The target is the LysR substrate binding domain protein of Francisella tularensis subsp. holarctica.

Target sequence: MDSDYDLVIRMGNLVDSNLIVSPLRTVATKYVASHDFIQKHGQVTNPRQLENLPLIYGSVKRWSLISNKDKYTLHIHNNGIHVTSGRVMKQAALAGLGITRLVDIYVESDIKNGNLVEVLSDYTETTPLSIISLPVKYQLKRINSLIKYLKQHFNELYLEML

Starting nanobody, numbered sequentially along the chain: QVQLVESGGGLVQAGGSLRLSCAASGFDISEYVMWWYRQAPGKEREWVAAINTDGSRAWYADSVKGRFTISRDNAKNTVYLQMNSLKPEDTAVYYCNVLISGSGKPSYEYWGQGTQVTVSA

Backbone model:
Amino acid sequence: MDSDYDLVIRMGNLVDSNLIVSPLRTVATKYVASHDFIQKHGQVTNPRQLENLPLIYGSVKRWSLISNKDKYTLHIHNNGIHVTSGRVMKQAALAGLGITRLVDIYVESDIKNGNLVEVLSDYTETTPLSIISLPVKYQLKRINSLIKYLKQHFNELYLEML
Amino acid sequence: QVQLVESGGGLVQAGGSLRLSCAASGFDISEYVMWWYRQAPGKEREWVAAINTDGSRAWYADSVKGRFTISRDNAKNTVYLQMNSLKPEDTAVYYCNVLISGSGKPSYEYWGQGTQVTVSA
């Protein structure tokens, strides 16, 4: 944990027993592209198609695609656009530049509005989000109150935190 | 239980028109993008059209653009596909489709049984 922060929000399971884990919610990682992309490149129904399609990726270059009946690991080499933020990944996908992998918080409204299309929906992964703190910081009244507030209001605040 | 039931298919001569309907139950279509697909004999199922939640935007495959119109009536929980200037290559089973998802949950895809459209030369 960075000593400059009292709280950290982290995705995934934790193995460090020296930290206090305060659960927030579950998120789903989704694969999305624009309608224009799908029209140009065809339907995307098999994760192996990703090897030959334009991709938009961030820090995660290894995409694990697991369904009830299938498991595939994609290692992104040279078939995509590397960007540094989820917001840029989303804007590039909206512009039809490729398929991207994003947590649903980023893309849910665009999927509902029809501006983005979810593909490979059978391979969606769900992951916990948690607030992480040191035990000494957790005992502080102000820090504990902030954790409670975040747990109660996360859905209202999610765009500003991401 | 989510169900999609297509109707309005039939036999029509080239140049003719048909209107397909997709009646939905078990969910509110006003919250989801709705889709039409088709599958010709011996071919892969292909996308035809999609329409956003309020009907303000629609998307079409190049092969049907200008001839087909997708629409929705959210009050009746029903989606339509108006097919004009039909060609023999439009002969297929037409399917209604929806992807239903929740925040932080997997998405589930639902299909109707399909309705046959046959366009004679």
């Amino acid at each position: 944990m960075d000593s400059d922060y009292d709280l950290v929000i982290r995705m995934g399971n934790l193995v460090d027993s020296n930290l206090i884990v305060s659960p927030l919610r579950t998120v789903a990682t989704k694969y999305v592209a624009s309608h224009d992309f799908i029209q140009k490149h065809g339907q995307v129904t098999n994760p192996r198609q990703l090897e030959n399609l334009p991709l938009i990726y961030g820090s995660v270059k290894r995409w694990s695609l697991i369904s009830n009946k299938d498991k595939y690991t994609l290692h992104i080499h040279n078939n995509g656009i590397h960007v540094t933020s989820g917001r840029v990944m989303k804007q590039a996908a909206l512009a039809g530049l490729g398929i991207t992998r994003l947590v649903d918080i980023y893309v849910e409204s665009d999927i509902k509005n029809g501006n983005l299309v979810e593909v490979l929906s059978d391979y969606t992964e769900t992951t916990p989000l948690s607030i992480i703190s040191l035990p000494v910081k957790y005992q502080l009244k102000r820090i504990n109150s902030l954790i409670k507030y975040l747990k109660q209001h996360f859905n209202e605040l999610y765009l500003e935190m991401l | 239980q989510v169900q999609l039931v297509e109707s309005g298919g039939g036999l029509v001569q080239a140049g003719g028109s048909l209107r397909l309907s997709c009646a939905a139950s078990g969910f509110d279509i006003s919250e989801y993008v709705m889709w039409w697909y088709r599958q010709a004999p011996g071919k892969e199922r292909e996308w035809v059209a999609a329409i956003n939640t309020d009907g303000s935007r629609a998307w079409y495959a190049d092969s049907v653009k200008g001839r087909f119109t997708i629409s929705r009536d959210n009050a009746k929980n029903t989606v339509y596909l108006q097919m004009n200037s039909l060609k023999p290559e439009d002969t297929a089973v037409y399917y209604c489709n929806v992807l239903i998802s929740g925040s932080g949950k997997p998405s589930y895809e639902y299909w109707g049984q399909g309705t046959q459209v046959t366009v004679s030369a």

All structures and binding effects described here were predicted by a model, and none was measured in an experiment.

The first nanobody mutant, Gly102→Ser/Ser103→Leu in CDR3, was predicted to stabilize the complex. Position 103 traded a hydrogen bond to target Arg25 for packing against target Asp104, Ile105 and Glu108. That glutamate also gained hydrogen bonds from the binder's Ser101 and Ser102 backbone. Leucine plausibly suited the nonpolar part of this patch, though either edit could have been responsible. This became the parent sequence.

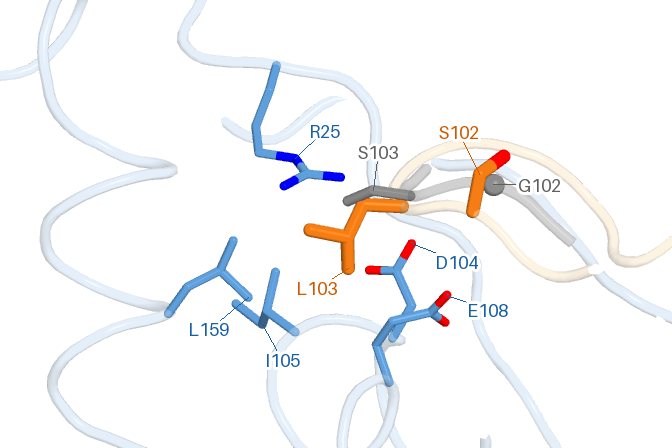
Ser103→Leu and Gly102→Ser near target Arg25, Asp104, Ile105 and Glu108, with old side chains gray, new ones orange and target residues blue. Throughout, dashed lines are the polar contacts of just the one model drawn; the text goes by what most predictions agree on, which may be fewer bonds.

Ser102→Arg/Ser107→Tyr, also in CDR3, was predicted to destabilize the complex severely and was dropped. In the parent, the Ser102 backbone bonded to target Glu108, and Ser107 to target Lys30 and Glu118. The mutant could not be placed reliably, so crowding by the larger side chains is only a guess.

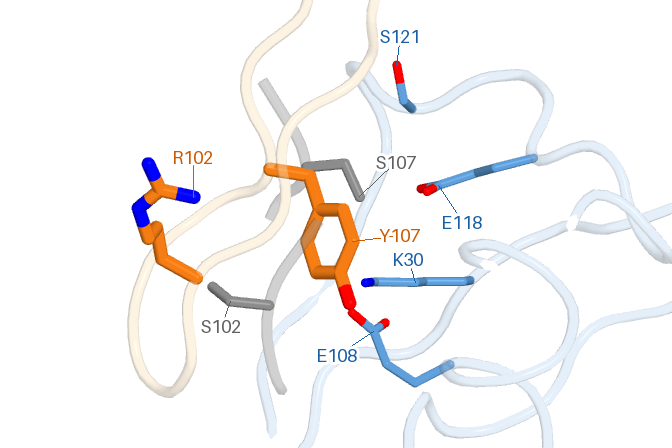
Ser107→Tyr and Ser102→Arg overlaid on the parent's pose, near target Lys30, Glu108 and Glu118.

With Thr53→Ser/Glu109→Gln, the prediction was a more stable complex, and both edits entered the parent sequence. In CDR2, Thr53 had grazed target Lys112, and serine brushed Asn113 too. In CDR3, Glu109 had no consistent partner, while glutamine just reached target Ser121. Such faint contacts did not explain the gain.

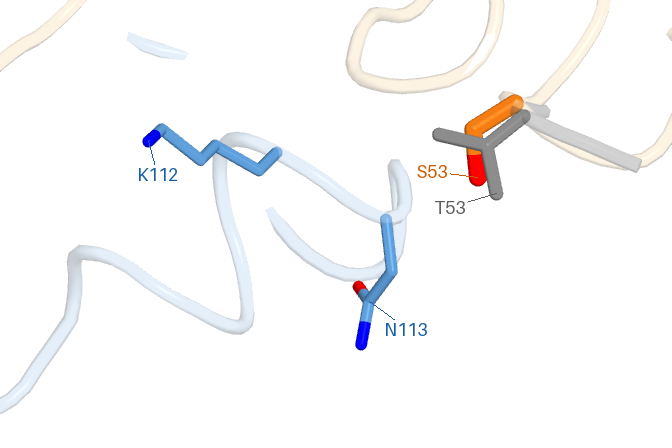
Thr53→Ser beside target Lys112 and Asn113.

The CDR3 pair Ser102→Ile/Leu103→Met was predicted to destabilize the complex and was not kept. Methionine preserved leucine's packing and extended it to target Arg25, but Ile102 lost the backbone hydrogen bond to target Glu108 and only skimmed Asp104. A branched side chain may have shifted the loop.

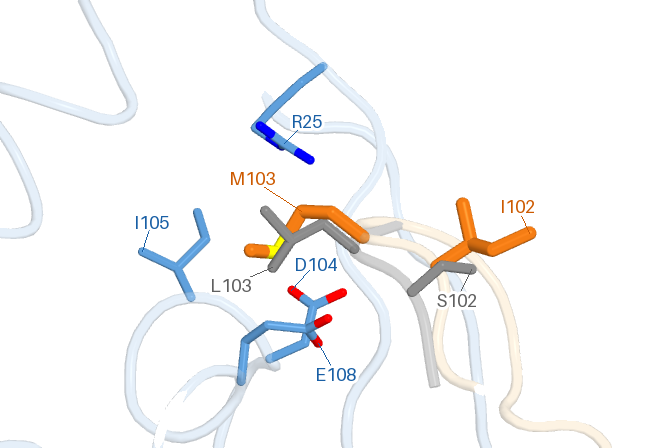
Leu103→Met and Ser102→Ile with target Arg25, Asp104, Ile105 and Glu108.

A large predicted destabilization followed Trp59→Tyr/Leu99→Met/Ser101→Phe, leaving the parent sequence unchanged. In CDR2, Tyr59 still rested on target His35. In CDR3, Met99 added target Ser121 to its Glu118 contact, and Phe101 replaced a hydrogen bond to target Glu108 with packing on Lys30, Asp104, Glu108 and Ile111. Binder Lys105 gained a backbone bond to target Lys30, while binder Pro106 left target Thr126. An aromatic ring among mostly charged residues may have been a poor exchange for a hydroxyl.

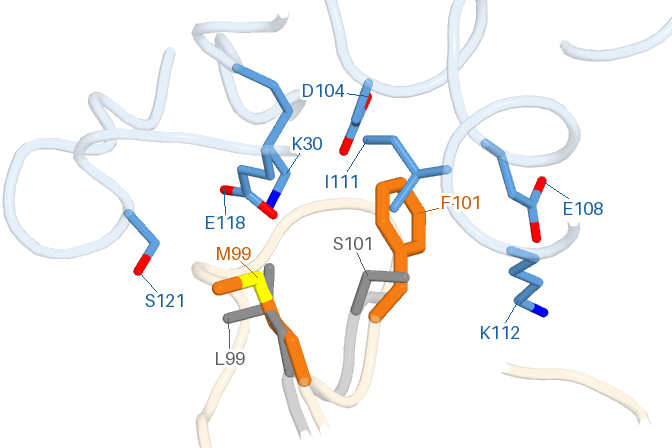
Ser101→Phe and Leu99→Met among target Lys30, Asp104, Glu108, Ile111, Glu118 and Ser121.

Val33→Ile/Leu99→Arg/Lys105→Tyr was predicted to stabilize the complex and became the parent sequence. Where valine in CDR1 had made only glancing contacts, Ile33 packed against target Asn113 and Gly114 and bonded backbone to backbone with Lys112. Binder Glu31 gained a salt bridge to that lysine, and binder Trp47 and Ala50 settled against target His35. In CDR3, Arg99 loosened the contact with target Glu118, and Tyr105 stayed as peripheral as the lysine it replaced. Better seating of CDR1 seemed the likeliest explanation, although no edit was tested alone.

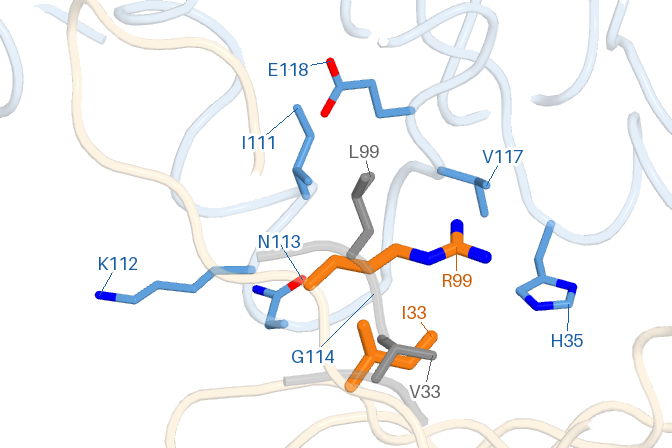
Val33→Ile and Leu99→Arg with target Lys112, Asn113, Gly114, Val117 and Glu118.

Ser102→Arg/Gly104→Leu greatly destabilized the modelled complex and was discarded. Ser102 by now touched the target only lightly, but the binder's Gly104 backbone bonded to target Asp104. No dependable pose emerged. Glycine may have allowed a close approach or a CDR3 turn that leucine could not.

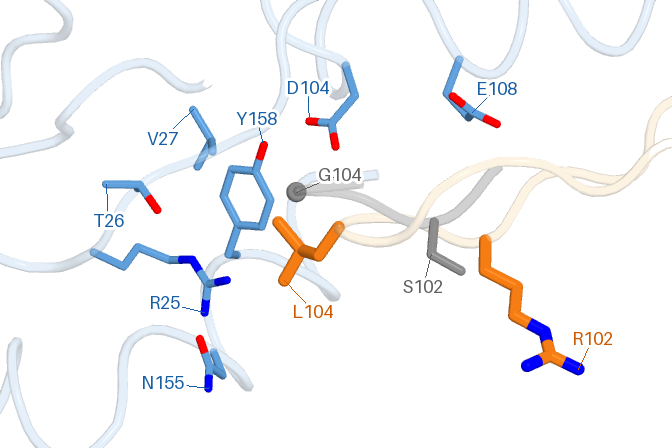
Gly104→Leu and Ser102→Arg near target Arg25, Val27, Asp104 and Glu108.

Gly104→Asp/Ser107→Tyr was also predicted to be strongly destabilizing, so the parent stood. The edits altered the residues bonding to target Asp104, Lys30 and Glu118, and the new contacts could not be established. A carboxylate beside target Asp104 could have added repulsion to any crowding.

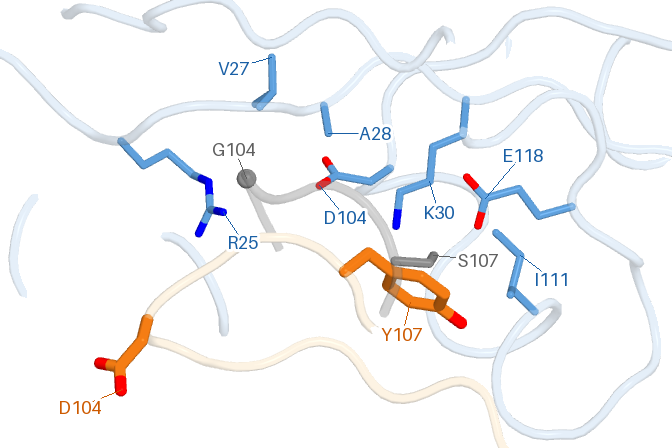
Ser107→Tyr and Gly104→Asp superimposed on the parent's pose, near target Lys30, Asp104 and Glu118.

Across CDR1 and CDR2, Glu31→Thr/Tyr32→Phe/Arg57→Ser sharply lowered the predicted stability of the complex and was set aside. Glu31 and Arg57 had formed salt bridges with target Lys112 and Asp36, respectively, while Tyr32 lay against the lysine. The mutant's placement was uncertain, but losing those complementary charges was a reasonable explanation.

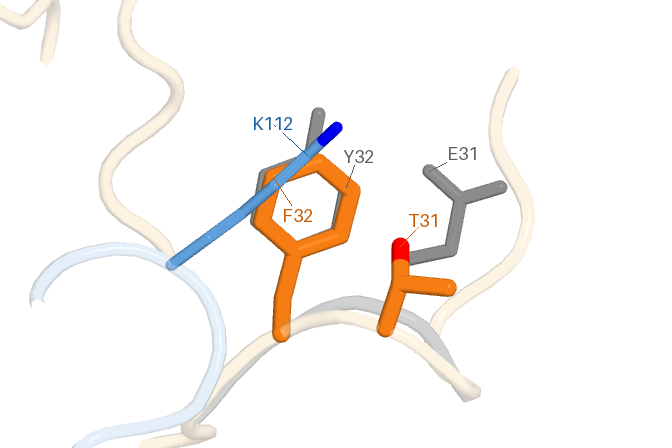
Glu31→Thr and Tyr32→Phe laid onto the parent's pose beside target Lys112.

Ile33→Asn/Gly104→Lys was predicted to destabilize the complex heavily and went no further. It put a polar amide where isoleucine had packed on target Asn113 and Gly114, and a long side chain where glycine had met target Asp104. No convincing pose resulted. Nonpolar, acidic and basic replacements for Gly104 had now all accompanied large losses, suggesting a limit of space or backbone geometry.

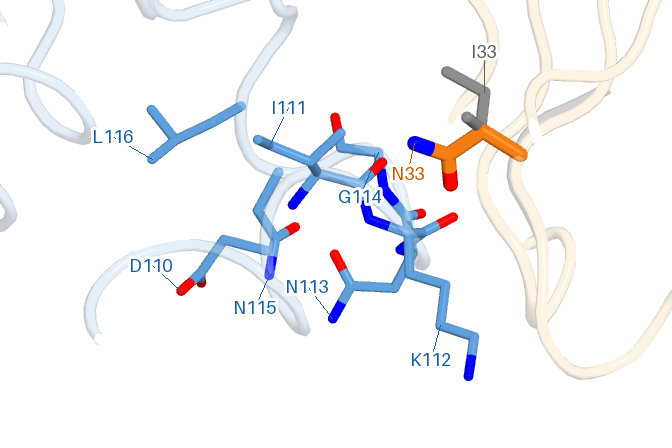
Ile33→Asn overlaid on the parent's pose, with target Lys112, Asn113 and Gly114.

For Trp59→Gly/Ser107→Tyr, the computed complex was far less stable, and the parent was retained. Trp59 had packed on target His35 and hydrogen-bonded to Asp36, and glycine removed its whole ring system. The mutant had no trustworthy pose, and since Tyr107 had appeared in earlier losses, the cost of removing tryptophan remained unclear.

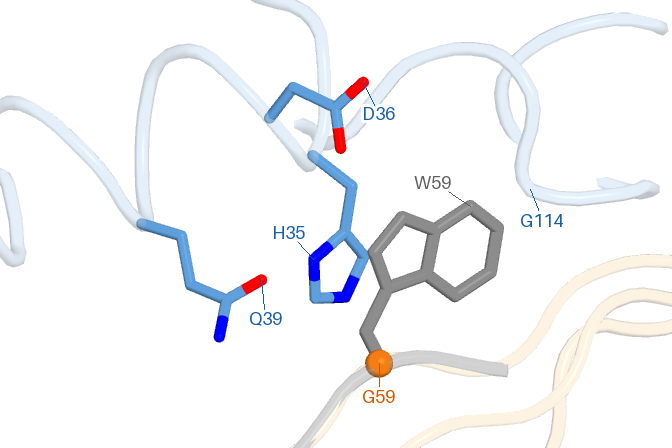
Trp59→Gly set on the parent's pose, near target His35, Asp36 and Gln39.

Glu31→Gln/Leu103→Tyr/Gly104→Leu brought a severe predicted destabilization and was rejected. Glutamine removed the charge that paired with target Lys112. The other edits enlarged a CDR3 segment whose backbone had bonded to target Arg25 and Asp104. Without a reliable pose, either effect remained possible.

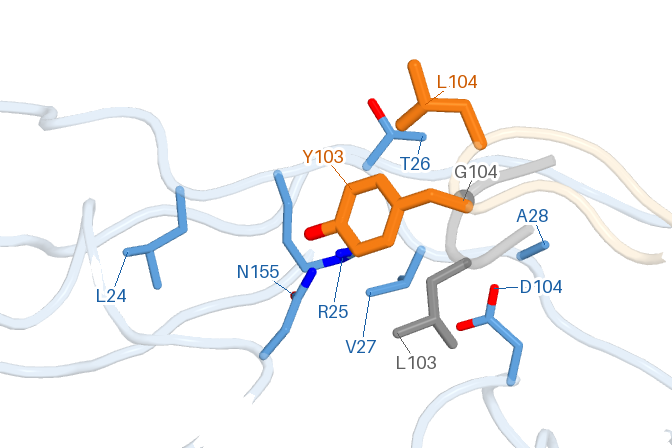
Leu103→Tyr and Gly104→Leu superimposed on the parent's pose, near target Arg25, Val27 and Asp104.

Ala50→Phe/Ser107→Gln was predicted to destabilize the complex greatly and was not carried forward. Ala50 in CDR2 had sat against target His35, and Ser107 had bridged target Lys30 and Glu118. The new arrangement was unresolved, but glutamine can also hydrogen-bond, so added bulk at either site seemed a likelier problem than lost polarity.

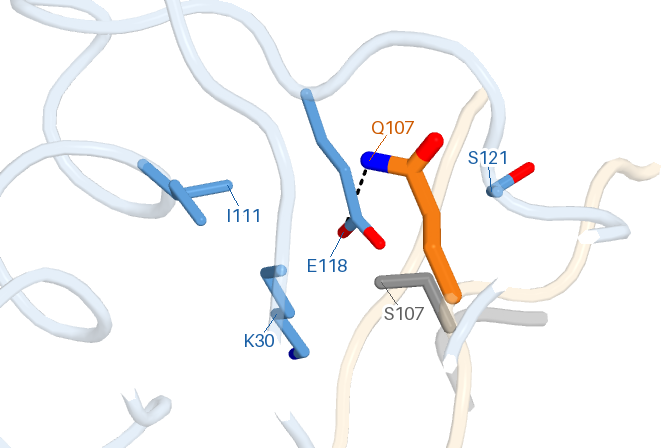
Ser107→Gln with target Lys30, Ile111, Glu118 and Ser121.

Ser53→Leu/Ser101→Thr left the modelled complex much less stable, and the parent stayed. Thr101 kept the hydrogen bond to target Glu108. Leu53 still packed on target Asn113 but lost serine's backbone bond to it. Binder Glu31, Tyr32 and Ile33 also lost their interactions with target Lys112, which apparently outweighed new packing of binder Trp47 on target Gln43 and binder Trp59 on target Gly114. Leucine may have pushed the neighbouring CDR1 out of place.

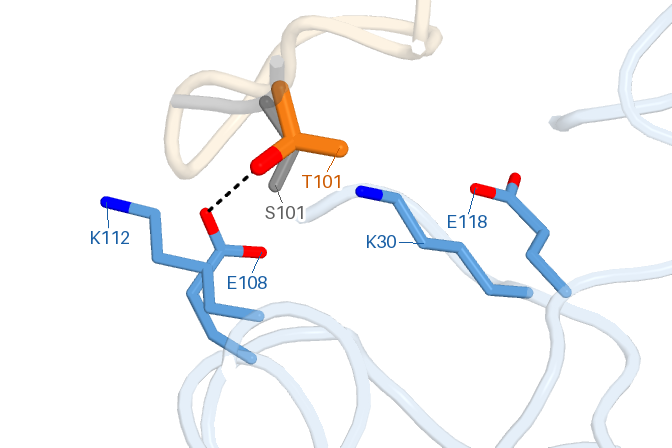
Ser101→Thr with target Lys30, Glu108, Lys112 and Glu118.

Trp59→Leu/Ser101→Asn was predicted to destabilize the complex strongly and was dropped. Leucine lacked the ring and side-chain donor that tryptophan had offered target His35 and Asp36, while asparagine changed the reach of the residue bonding to target Glu108. The pose was too uncertain to show which mattered.

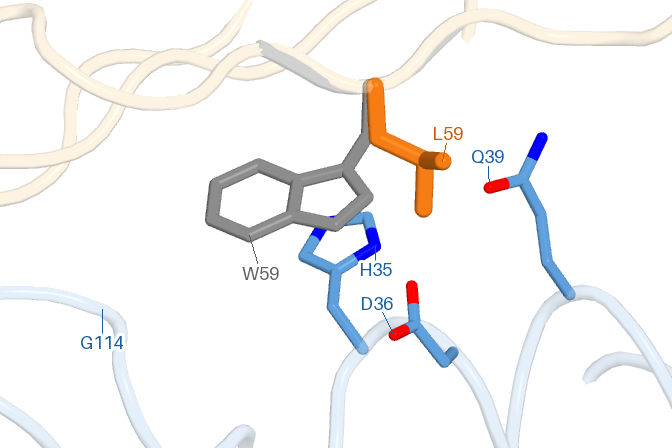
Trp59→Leu laid onto the parent's pose, near target His35, Asp36 and Gln39.

The best design therefore carried Val33→Ile/Thr53→Ser/Leu99→Arg/Gly102→Ser/Ser103→Leu/Lys105→Tyr/Glu109→Gln. It was predicted to form a far more stable complex than the starting nanobody, with moderate confidence in the interface.

Final sequence: QVQLVESGGGLVQAGGSLRLSCAASGFDISEYIMWWYRQAPGKEREWVAAINSDGSRAWYADSVKGRFTISRDNAKNTVYLQMNSLKPEDTAVYYCNVRISSLGYPSYQYWGQGTQVTVSA

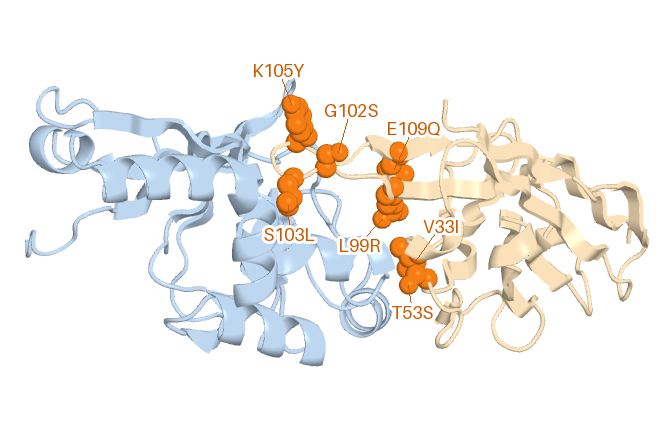
The final complex, with the target pale blue, the binder pale orange and side chains that differ from the start as orange spheres.

The predictions favored a CDR3 with leucine at 103 against target Asp104, Ile105 and Glu108, surrounded by small residues: Ser101 bonding to target Glu108, Ser102 beside it, Gly104 approaching target Asp104, and Ser107 bridging target Lys30 and Glu118. Around target Lys112 to Gly114, they favored an acidic Glu31, an aromatic Tyr32, an aliphatic Ile33 and a small Ser53 on the binder. Target His35 was cradled by binder Trp35, Trp47, Ala50 and Trp59, with the basic Arg57 pairing with target Asp36.

They disfavored mutants that enlarged the binder's small residues at 50, 53, 101, 102, 104 or 107, removed its salt bridges, or replaced Trp59. Because every mutant combined edits, these remained inferences, with the warnings against bulk recurring most often at 104 and 107.